The target is a helix-turn-helix transcriptional regulator from Streptomyces, or possibly one domain of it.

Target sequence: MEPQRNQDPARVRRKRIEAGLTQIALAAQAGLSTAHMSCIERGERGASPKVLDRLATALDCEIADLMPPLAVPVSGSAA

Starting antibody Fv, with VH and VL each numbered sequentially: VH: QITLKESGPTLVKPTQTLTLTCTVSGFSLADDDVHWIRQPPGKALEWLGVIYRAGLMRYNAAFMSRLTITKDNSKNQVVLTMNNMDPVDTATYYCARDYGDTMSLEYWGQGTLVTVSS VL: DIQMTQSPSSLSASVGDRVTITCKASQDIYQWLAWYQQKPGKAPKLLIYDASTRHTGVPDRFSGSGYGTDFTFTISSLQPEDIATYFCQQVNGRPHTFGQGTKLEIK

The predicted pose of the binder on its target:
Amino acid sequence: MEPQRNQDPARVRRKRIEAGLTQIALAAQAGLSTAHMSCIERGERGASPKVLDRLATALDCEIADLMPPLAVPVSGSAA
Amino acid sequence: QITLKESGPTLVKPTQTLTLTCTVSGFSLADDDVHWIRQPPGKALEWLGVIYRAGLMRYNAAFMSRLTITKDNSKNQVVLTMNNMDPVDTATYYCARDYGDTMSLEYWGQGTLVTVSS
Amino acid sequence: DIQMTQSPSSLSASVGDRVTITCKASQDIYQWLAWYQQKPGKAPKLLIYDASTRHTGVPDRFSGSGYGTDFTFTISSLQPEDIATYFCQQVNGRPHTFGQGTKLEIK
């Protein structure tokens, strides 16, 4: 039973810096508390899909850009 | 009790602009995100976009050039504007709110059928 | 866009039967999938979110499972009021794509 997938904290931080946003500004745009945003970037809290969606929108990127790379690609030949 | 209700014209001519209003009750637009979805008769649902609690929006790229979603938190209204309507845009239009920490849609309006024809 | 391929497109079953519907995603969507029930002329009703979590008030006969790309929705004992069209929706990527639906009828 695999729980919610956590963000990649380093990717989140990188995208925020590239966007020119402080943690406070990103939190405001994503509708998060500053404490929550800080915890996400330190890896101390997981980001839910809903939170990742709002972060990706504020950062003008995709949810996948904020997550760890996939280990195994999707196979279209499986039945 | 949480409700959403779509209102606006039911008949639009080709090339005209559609404006639909979603009036919400039982929750604050400052605290929750609202989505627009449509369903052409007998076909699959199509996600159009979302306006988030803090005011950002994201659109389905297929509609992005002619779609605008805005809101007024004090009036409890979310507004969909879609330019250059075509008969293929005939559909039932829904507004909906996601559930908890998911983007799954728990609360739906009743929907409004918009017919685009001359 | 992430494509959701739902099967079968229609299904007839008897009251009391176990009904199974599948959705396949064109890429990994983890557990970020919902199942909806839609009756004619009505808005969809959320049944299952996060692939397997039953929404409040949804009867125990409805269940979901899966992770990654392959997802299954099950009605353990079909009831007459379960006549509807059922849709999956992925919420991992934008746009949040729906499956084409499975129309369920009672024989």

All structures and effects on binding described here are computed, and none has been measured.

The VL Tyr30Asp change is predicted to impair binding severely relative to the starting design, which remains the template. In CDR-L1, the tyrosine lies against target Met67 and Leu70, whereas the mutant cannot be placed reliably on the target. A short, charged side chain is probably a poor partner for these hydrophobic residues.

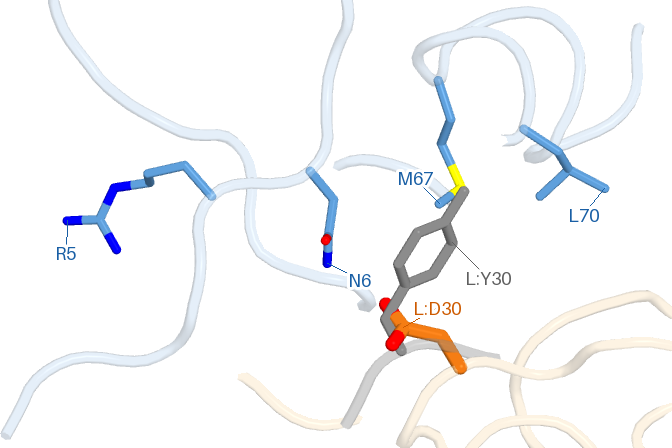
VL Tyr30Asp, with the old side chain in gray, the new one in orange, and target Arg5, Asn6, Met67 and Leu70 in blue. Each close-up shows one of several predicted models, with close polar atoms joined by dashes; the text goes by what most predictions agree on, which may be fewer bonds.

VH Gly100Asp is expected to hurt. The backbone of this CDR-H3 glycine forms a hydrogen bond with target Lys50. An aspartate might seem a good match for the lysine, but the mutant's binding geometry is uncertain. The loop may need the flexibility or small size of glycine.

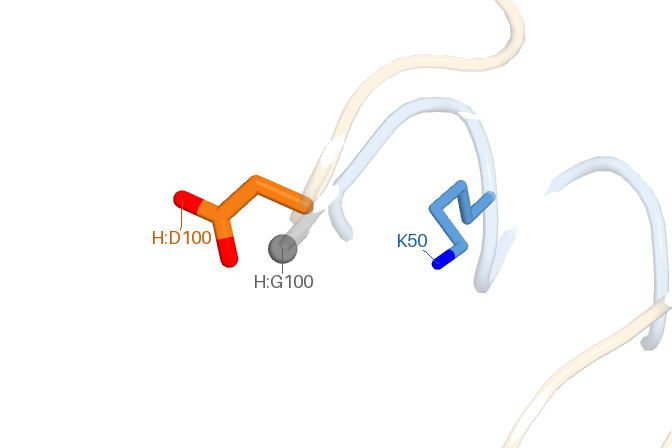
VH Gly100Asp beside target Lys50.

With VH Met103Asn, predicted affinity rises sharply, and this mutant becomes the template. The CDR-H3 methionine rests against target Pro49, Lys50 and Asp53, while the asparagine hydrogen-bonds to the Pro49 backbone. Elsewhere, VH Asp33 gains a salt bridge to target Arg54, and VH Asp101 gains a backbone-to-backbone hydrogen bond with target Lys50. VH Arg53 bonds to the backbone of target Gly31 and is no longer near the like charge of Lys50. The smaller, polar residue may let the VH loops settle better against this charged surface.

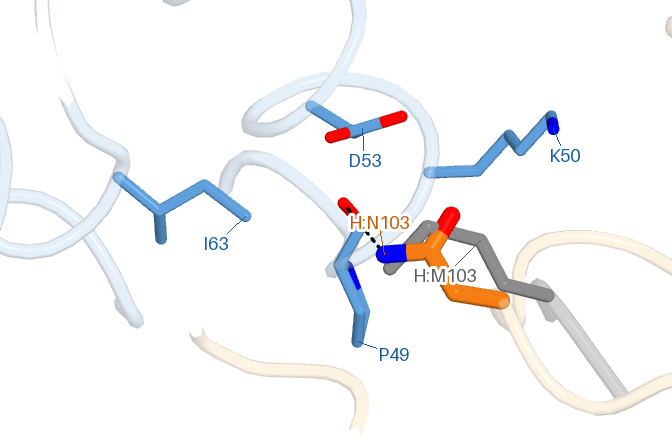
VH Met103Asn with target Pro49, Lys50, Asp53 and Ile63.

VL His96Phe is predicted to stabilize the complex and is carried forward. The histidine in CDR-L3 only grazes target Asp53, but the phenylalanine sits against both Asp53 and Ile63. A slightly larger, nonpolar ring appears to fill this space better, although VL Trp32 loses contact with target Met67.

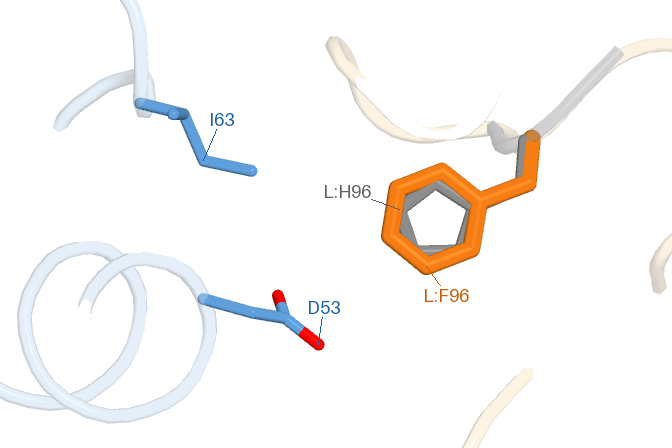
VL His96Phe with target Asp53 and Ile63.

VL Arg94Tyr is predicted to be strongly deleterious. In the template, this CDR-L3 arginine forms a salt bridge with target Asp53, hydrogen-bonds to Thr57 and the Cys61 backbone, and lies along Ile63. No dependable arrangement emerges for the mutant, but a rigid, neutral ring is unlikely to reproduce that polar network.

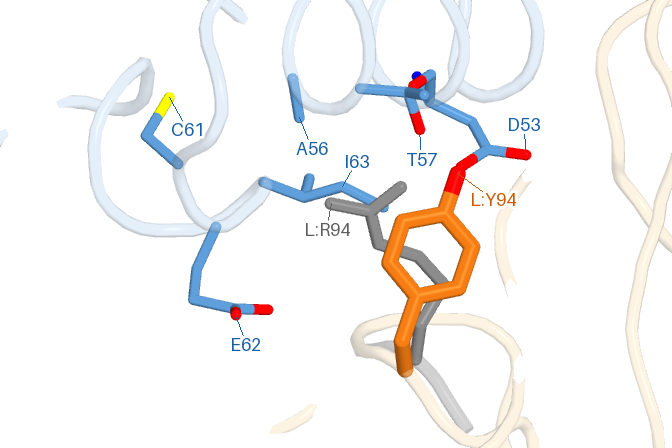
VL Arg94Tyr laid onto the template's pose, with target Asp53, Thr57, Cys61 and Ile63.

Predicted affinity falls steeply with VL Arg94Val. The mutant's contacts cannot be assigned with confidence. Valine has neither a charge nor side-chain hydrogen-bond donors, so it presumably forfeits the arginine's bonds to target Asp53, Thr57 and Cys61.

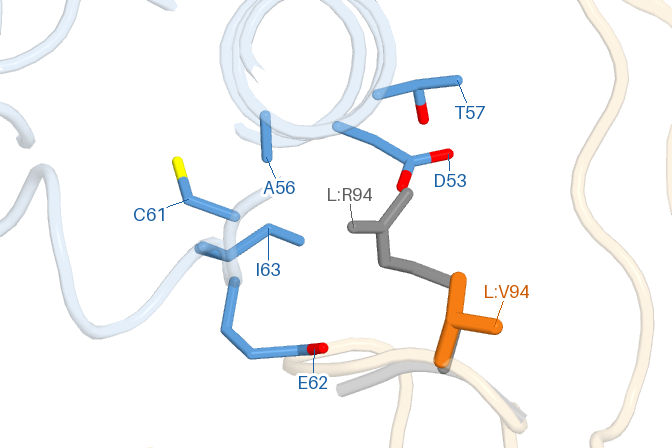
VL Arg94Val with target Asp53, Thr57, Cys61 and Ile63.

The CDR-H2 change VH Arg53Lys is predicted to be neutral, and the template keeps arginine. Both residues hydrogen-bond to the backbone of target Gly31 and lie against Arg54 despite sharing its positive charge. The lysine adds packing with Gly31, and VL Tyr30 gains contacts with target Pro68 and Leu70, without net benefit. The two basic side chains appear interchangeable here.

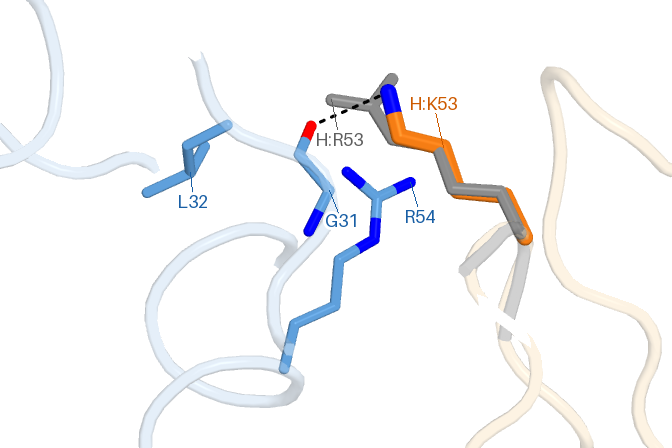
VH Arg53Lys near target Gly31, Leu32 and Arg54.

VL Arg94Trp is predicted to destabilize the complex greatly. The tryptophan hydrogen-bonds to target Asp53 and covers Asp53, Ala56, Thr57 and Ile63, but the salt bridge and the bonds to Thr57 and Cys61 disappear. VH Arg58 also loses its salt bridge to target Glu62, and VL Phe96 its contact with target Asp53. Broader packing, even with new CDR-H3 contacts, does not seem to replace the charged interactions.

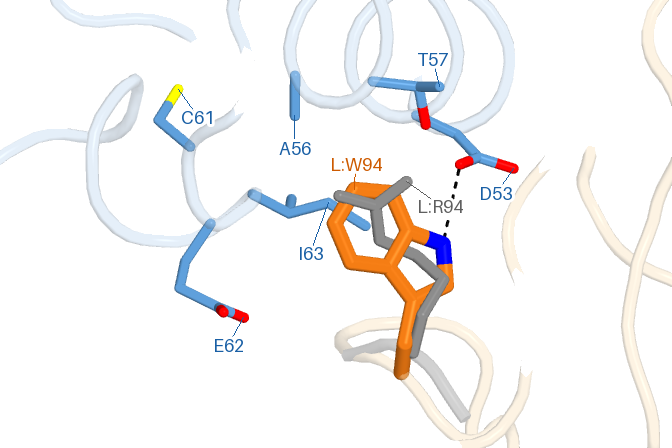
VL Arg94Trp with target Asp53, Ala56, Thr57 and Ile63.

VL Phe96Tyr is expected to hurt considerably. The change adds only a hydroxyl to the ring that meets target Asp53 and Ile63, yet it leaves the modelled complex poorly defined. The hydroxyl may be crowded, or held by the rigid ring where it has no bonding partner.

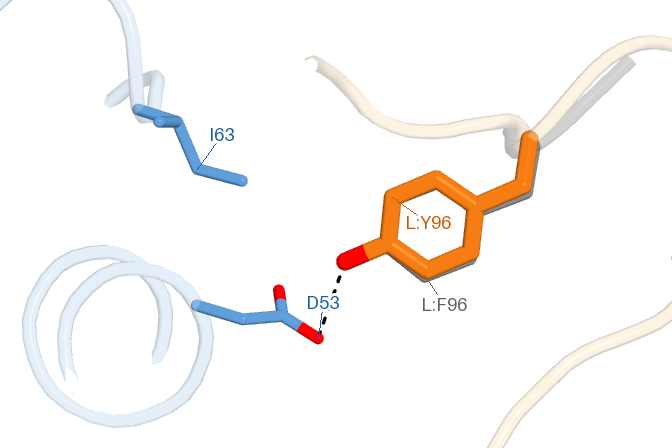
VL Phe96Tyr beside target Asp53 and Ile63.

For VH Tyr52Asn, predicted affinity falls far below that of the template. The CDR-H2 tyrosine lies across target Asp53, Arg54 and Thr57 and hydrogen-bonds to Asp53 and Thr57. Asparagine makes only glancing contact with target Gln29, Arg54 and Thr57, and is probably too short to span this helical face. A new salt bridge from VH Arg58 to target Asp60 does not compensate.

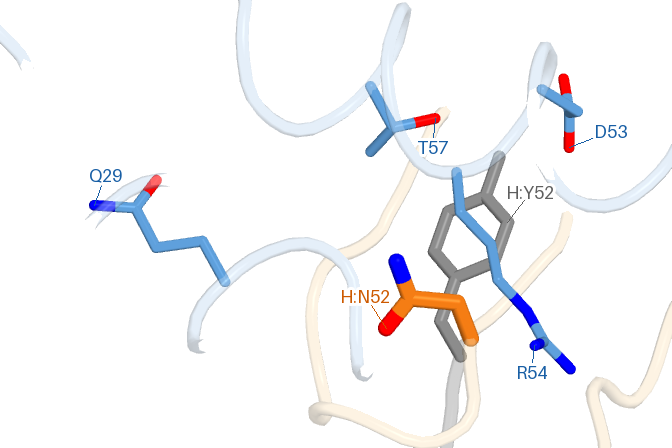
VH Tyr52Asn with target Gln29, Asp53, Arg54 and Thr57.

VH Asp101Thr is predicted to impair binding severely. The aspartate contacts target Ser48, and its backbone bonds to that of Lys50, whereas the threonine holds no persistent contact with the target. Because a backbone bond is lost, the branched side chain may alter the shape of CDR-H3. Removing a negative charge near the lysine could also contribute.

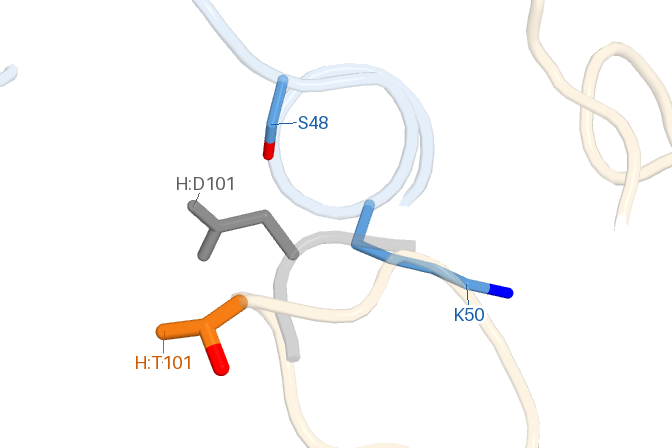
VH Asp101Thr near target Ser48 and Lys50.

The VL Arg94Asn mutant is predicted to be highly deleterious. Asparagine merely brushes target Glu62 and retains none of the arginine's bonds. VH Arg58 leaves target Glu62 to engage Asp53 and Thr57, but this rearrangement does not rescue the mutant. Polarity alone seems insufficient at VL position 94 without length and positive charge.

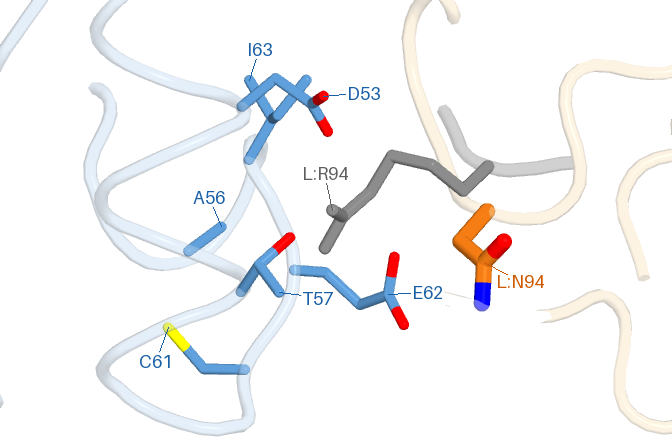
VL Arg94Asn with target Asp53, Thr57, Cys61 and Glu62.

VH Asn103Glu is predicted to destabilize the complex strongly. The asparagine hydrogen-bonds to the backbone of target Pro49, while the placement of the glutamate is uncertain. A carboxylate cannot donate that bond and would lie near target Asp53, so charge repulsion is a plausible cause.

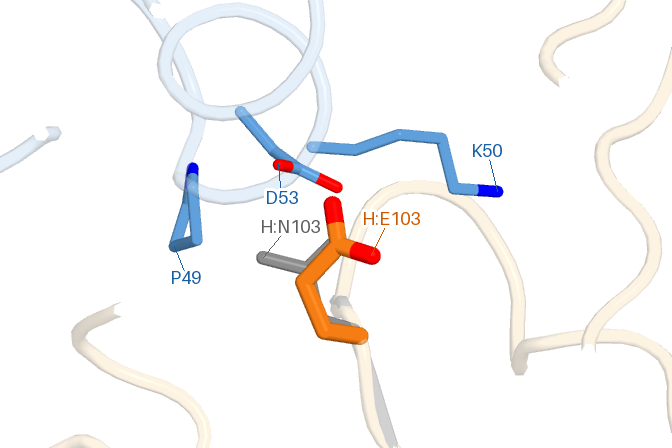
VH Asn103Glu laid onto the template's pose, with target Pro49, Lys50 and Asp53.

Predicted affinity is essentially unchanged by VH Asp98Tyr, which is not retained. The tyrosine in CDR-H3 still touches target Lys50 but cannot form the aspartate's salt bridge, and the backbone bonds from VH Gly100 and Asp101 to that lysine are lost. VH Asp32 takes over the salt bridge and VH Asn103 gains packing with target Pro49, which may offset the losses.

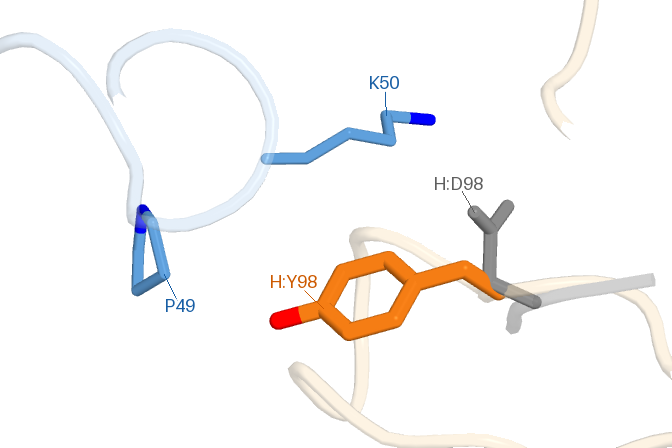
VH Asp98Tyr beside target Pro49 and Lys50.

VL Asn92Phe is predicted to improve binding and joins the template. The CDR-L3 asparagine scarcely reaches target Ile63 and Met67, whereas the phenylalanine nestles against Ile63, Ala64 and Met67. VL Trp32 also gains contacts with target Leu52 and Ile63. Covering this hydrophobic patch apparently outweighs the loss of the VH Asn103 bond to target Pro49 and of the VL Phe96 contact with target Ile63.

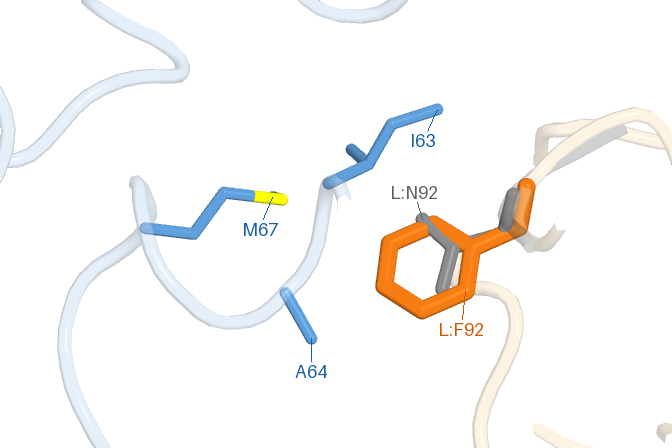
VL Asn92Phe with target Ile63, Ala64 and Met67.

VH Thr102Trp is expected neither to help nor to hurt, and threonine stays. This CDR-H3 position trades a marginal contact with target Lys50 for packing against Pro49. Neighboring VH Asn103 regains its bond to target Pro49 but loses contact with Asp53. The added bulk seems to redistribute contacts without improving the overall fit.

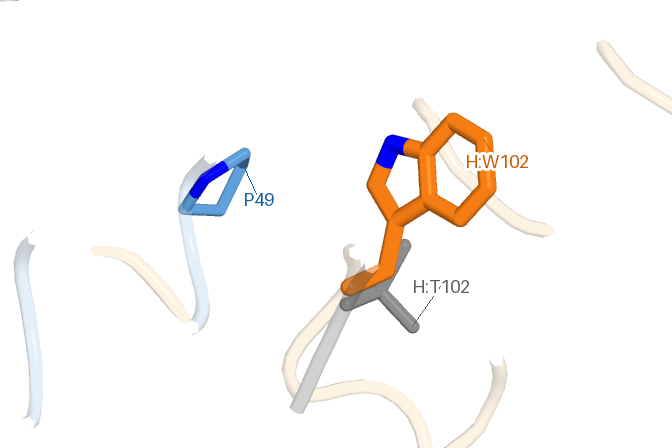
VH Thr102Trp next to target Pro49.

With VL Tyr30Asn, predicted affinity stays about level, and the template is unchanged. The tyrosine's packing against target Met67 and Leu70 dwindles to slight contact. VL Trp32 loses target Leu52, while VL Phe96 regains target Ile63. The ring thus appears dispensable in this template. The earlier penalty for aspartate may reflect its charge, although that change is made in a different background.

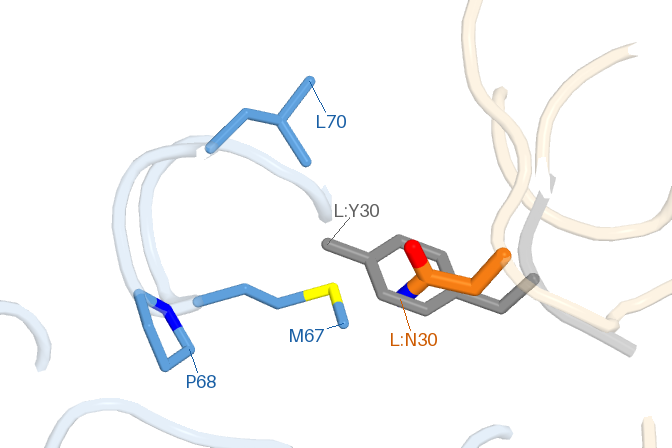
VL Tyr30Asn with target Met67, Pro68 and Leu70.

VL Phe96Arg is predicted to be neutral and is not adopted. The arginine replaces packing against target Asp53 with a salt bridge to it. Meanwhile, VH Asp32 replaces VH Asp98 in the salt bridge with target Lys50, and VH Asn103 shifts from target Asp53 to Pro49. Charge pairing and nonpolar packing seem to serve about equally well at this position.

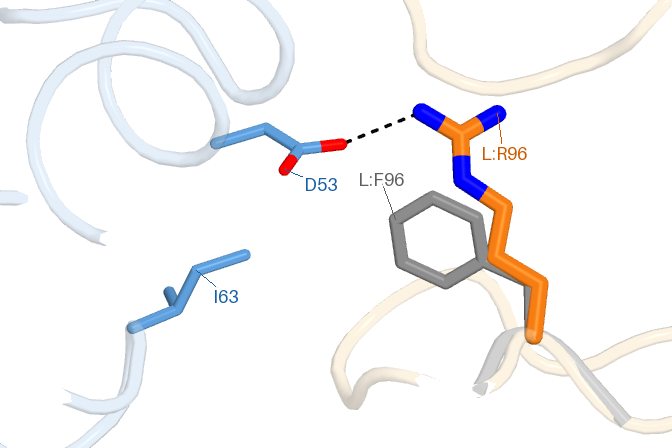
VL Phe96Arg with target Asp53 and Ile63.

The best design overall combines VH Met103Asn with VL Asn92Phe/His96Phe. Its predicted affinity is far above that of the starting design, and its interface is modelled with confidence.

Final sequence: VH: QITLKESGPTLVKPTQTLTLTCTVSGFSLADDDVHWIRQPPGKALEWLGVIYRAGLMRYNAAFMSRLTITKDNSKNQVVLTMNNMDPVDTATYYCARDYGDTNSLEYWGQGTLVTVSS VL: DIQMTQSPSSLSASVGDRVTITCKASQDIYQWLAWYQQKPGKAPKLLIYDASTRHTGVPDRFSGSGYGTDFTFTISSLQPEDIATYFCQQVFGRPFTFGQGTKLEIK

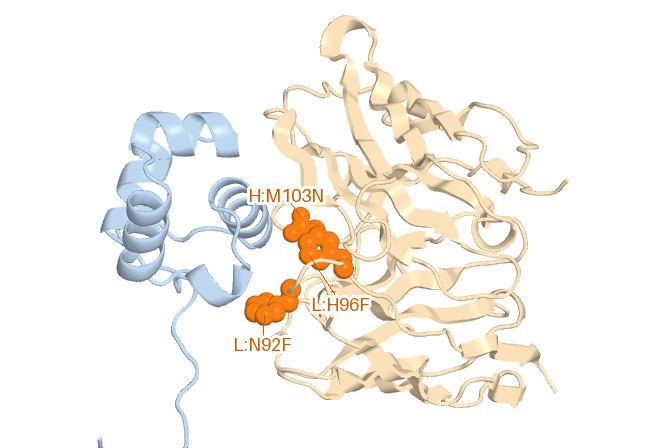
The whole final complex, with the target in pale blue, the binder in pale orange, and the side chains that differ from the start as orange spheres.

The predictions favor a binder that meets target Asp53 and Thr57 with a long, positively charged arginine at VL 94 and a hydrogen-bonding tyrosine at VH 52. Along target Ser48 to Asp53, they favor a CDR-H3 with Gly100 and Asp101, whose backbones bond to target Lys50, and a small, neutral, polar Asn103. The hydrophobic patch of target Ile63, Ala64 and Met67 is well served by phenylalanine at VL 92, supported by VL Trp32, while VL 96 accepts either phenylalanine or arginine against target Asp53. There is latitude for lysine at VH 53, tyrosine at VH 98, tryptophan at VH 102 and asparagine at VL 30, each taken singly. The predictions disfavor acidic residues at VL 30, VH 100 and VH 103, tyrosine at VL 96, asparagine at VH 52, threonine at VH 101, and every tested replacement of VL Arg94.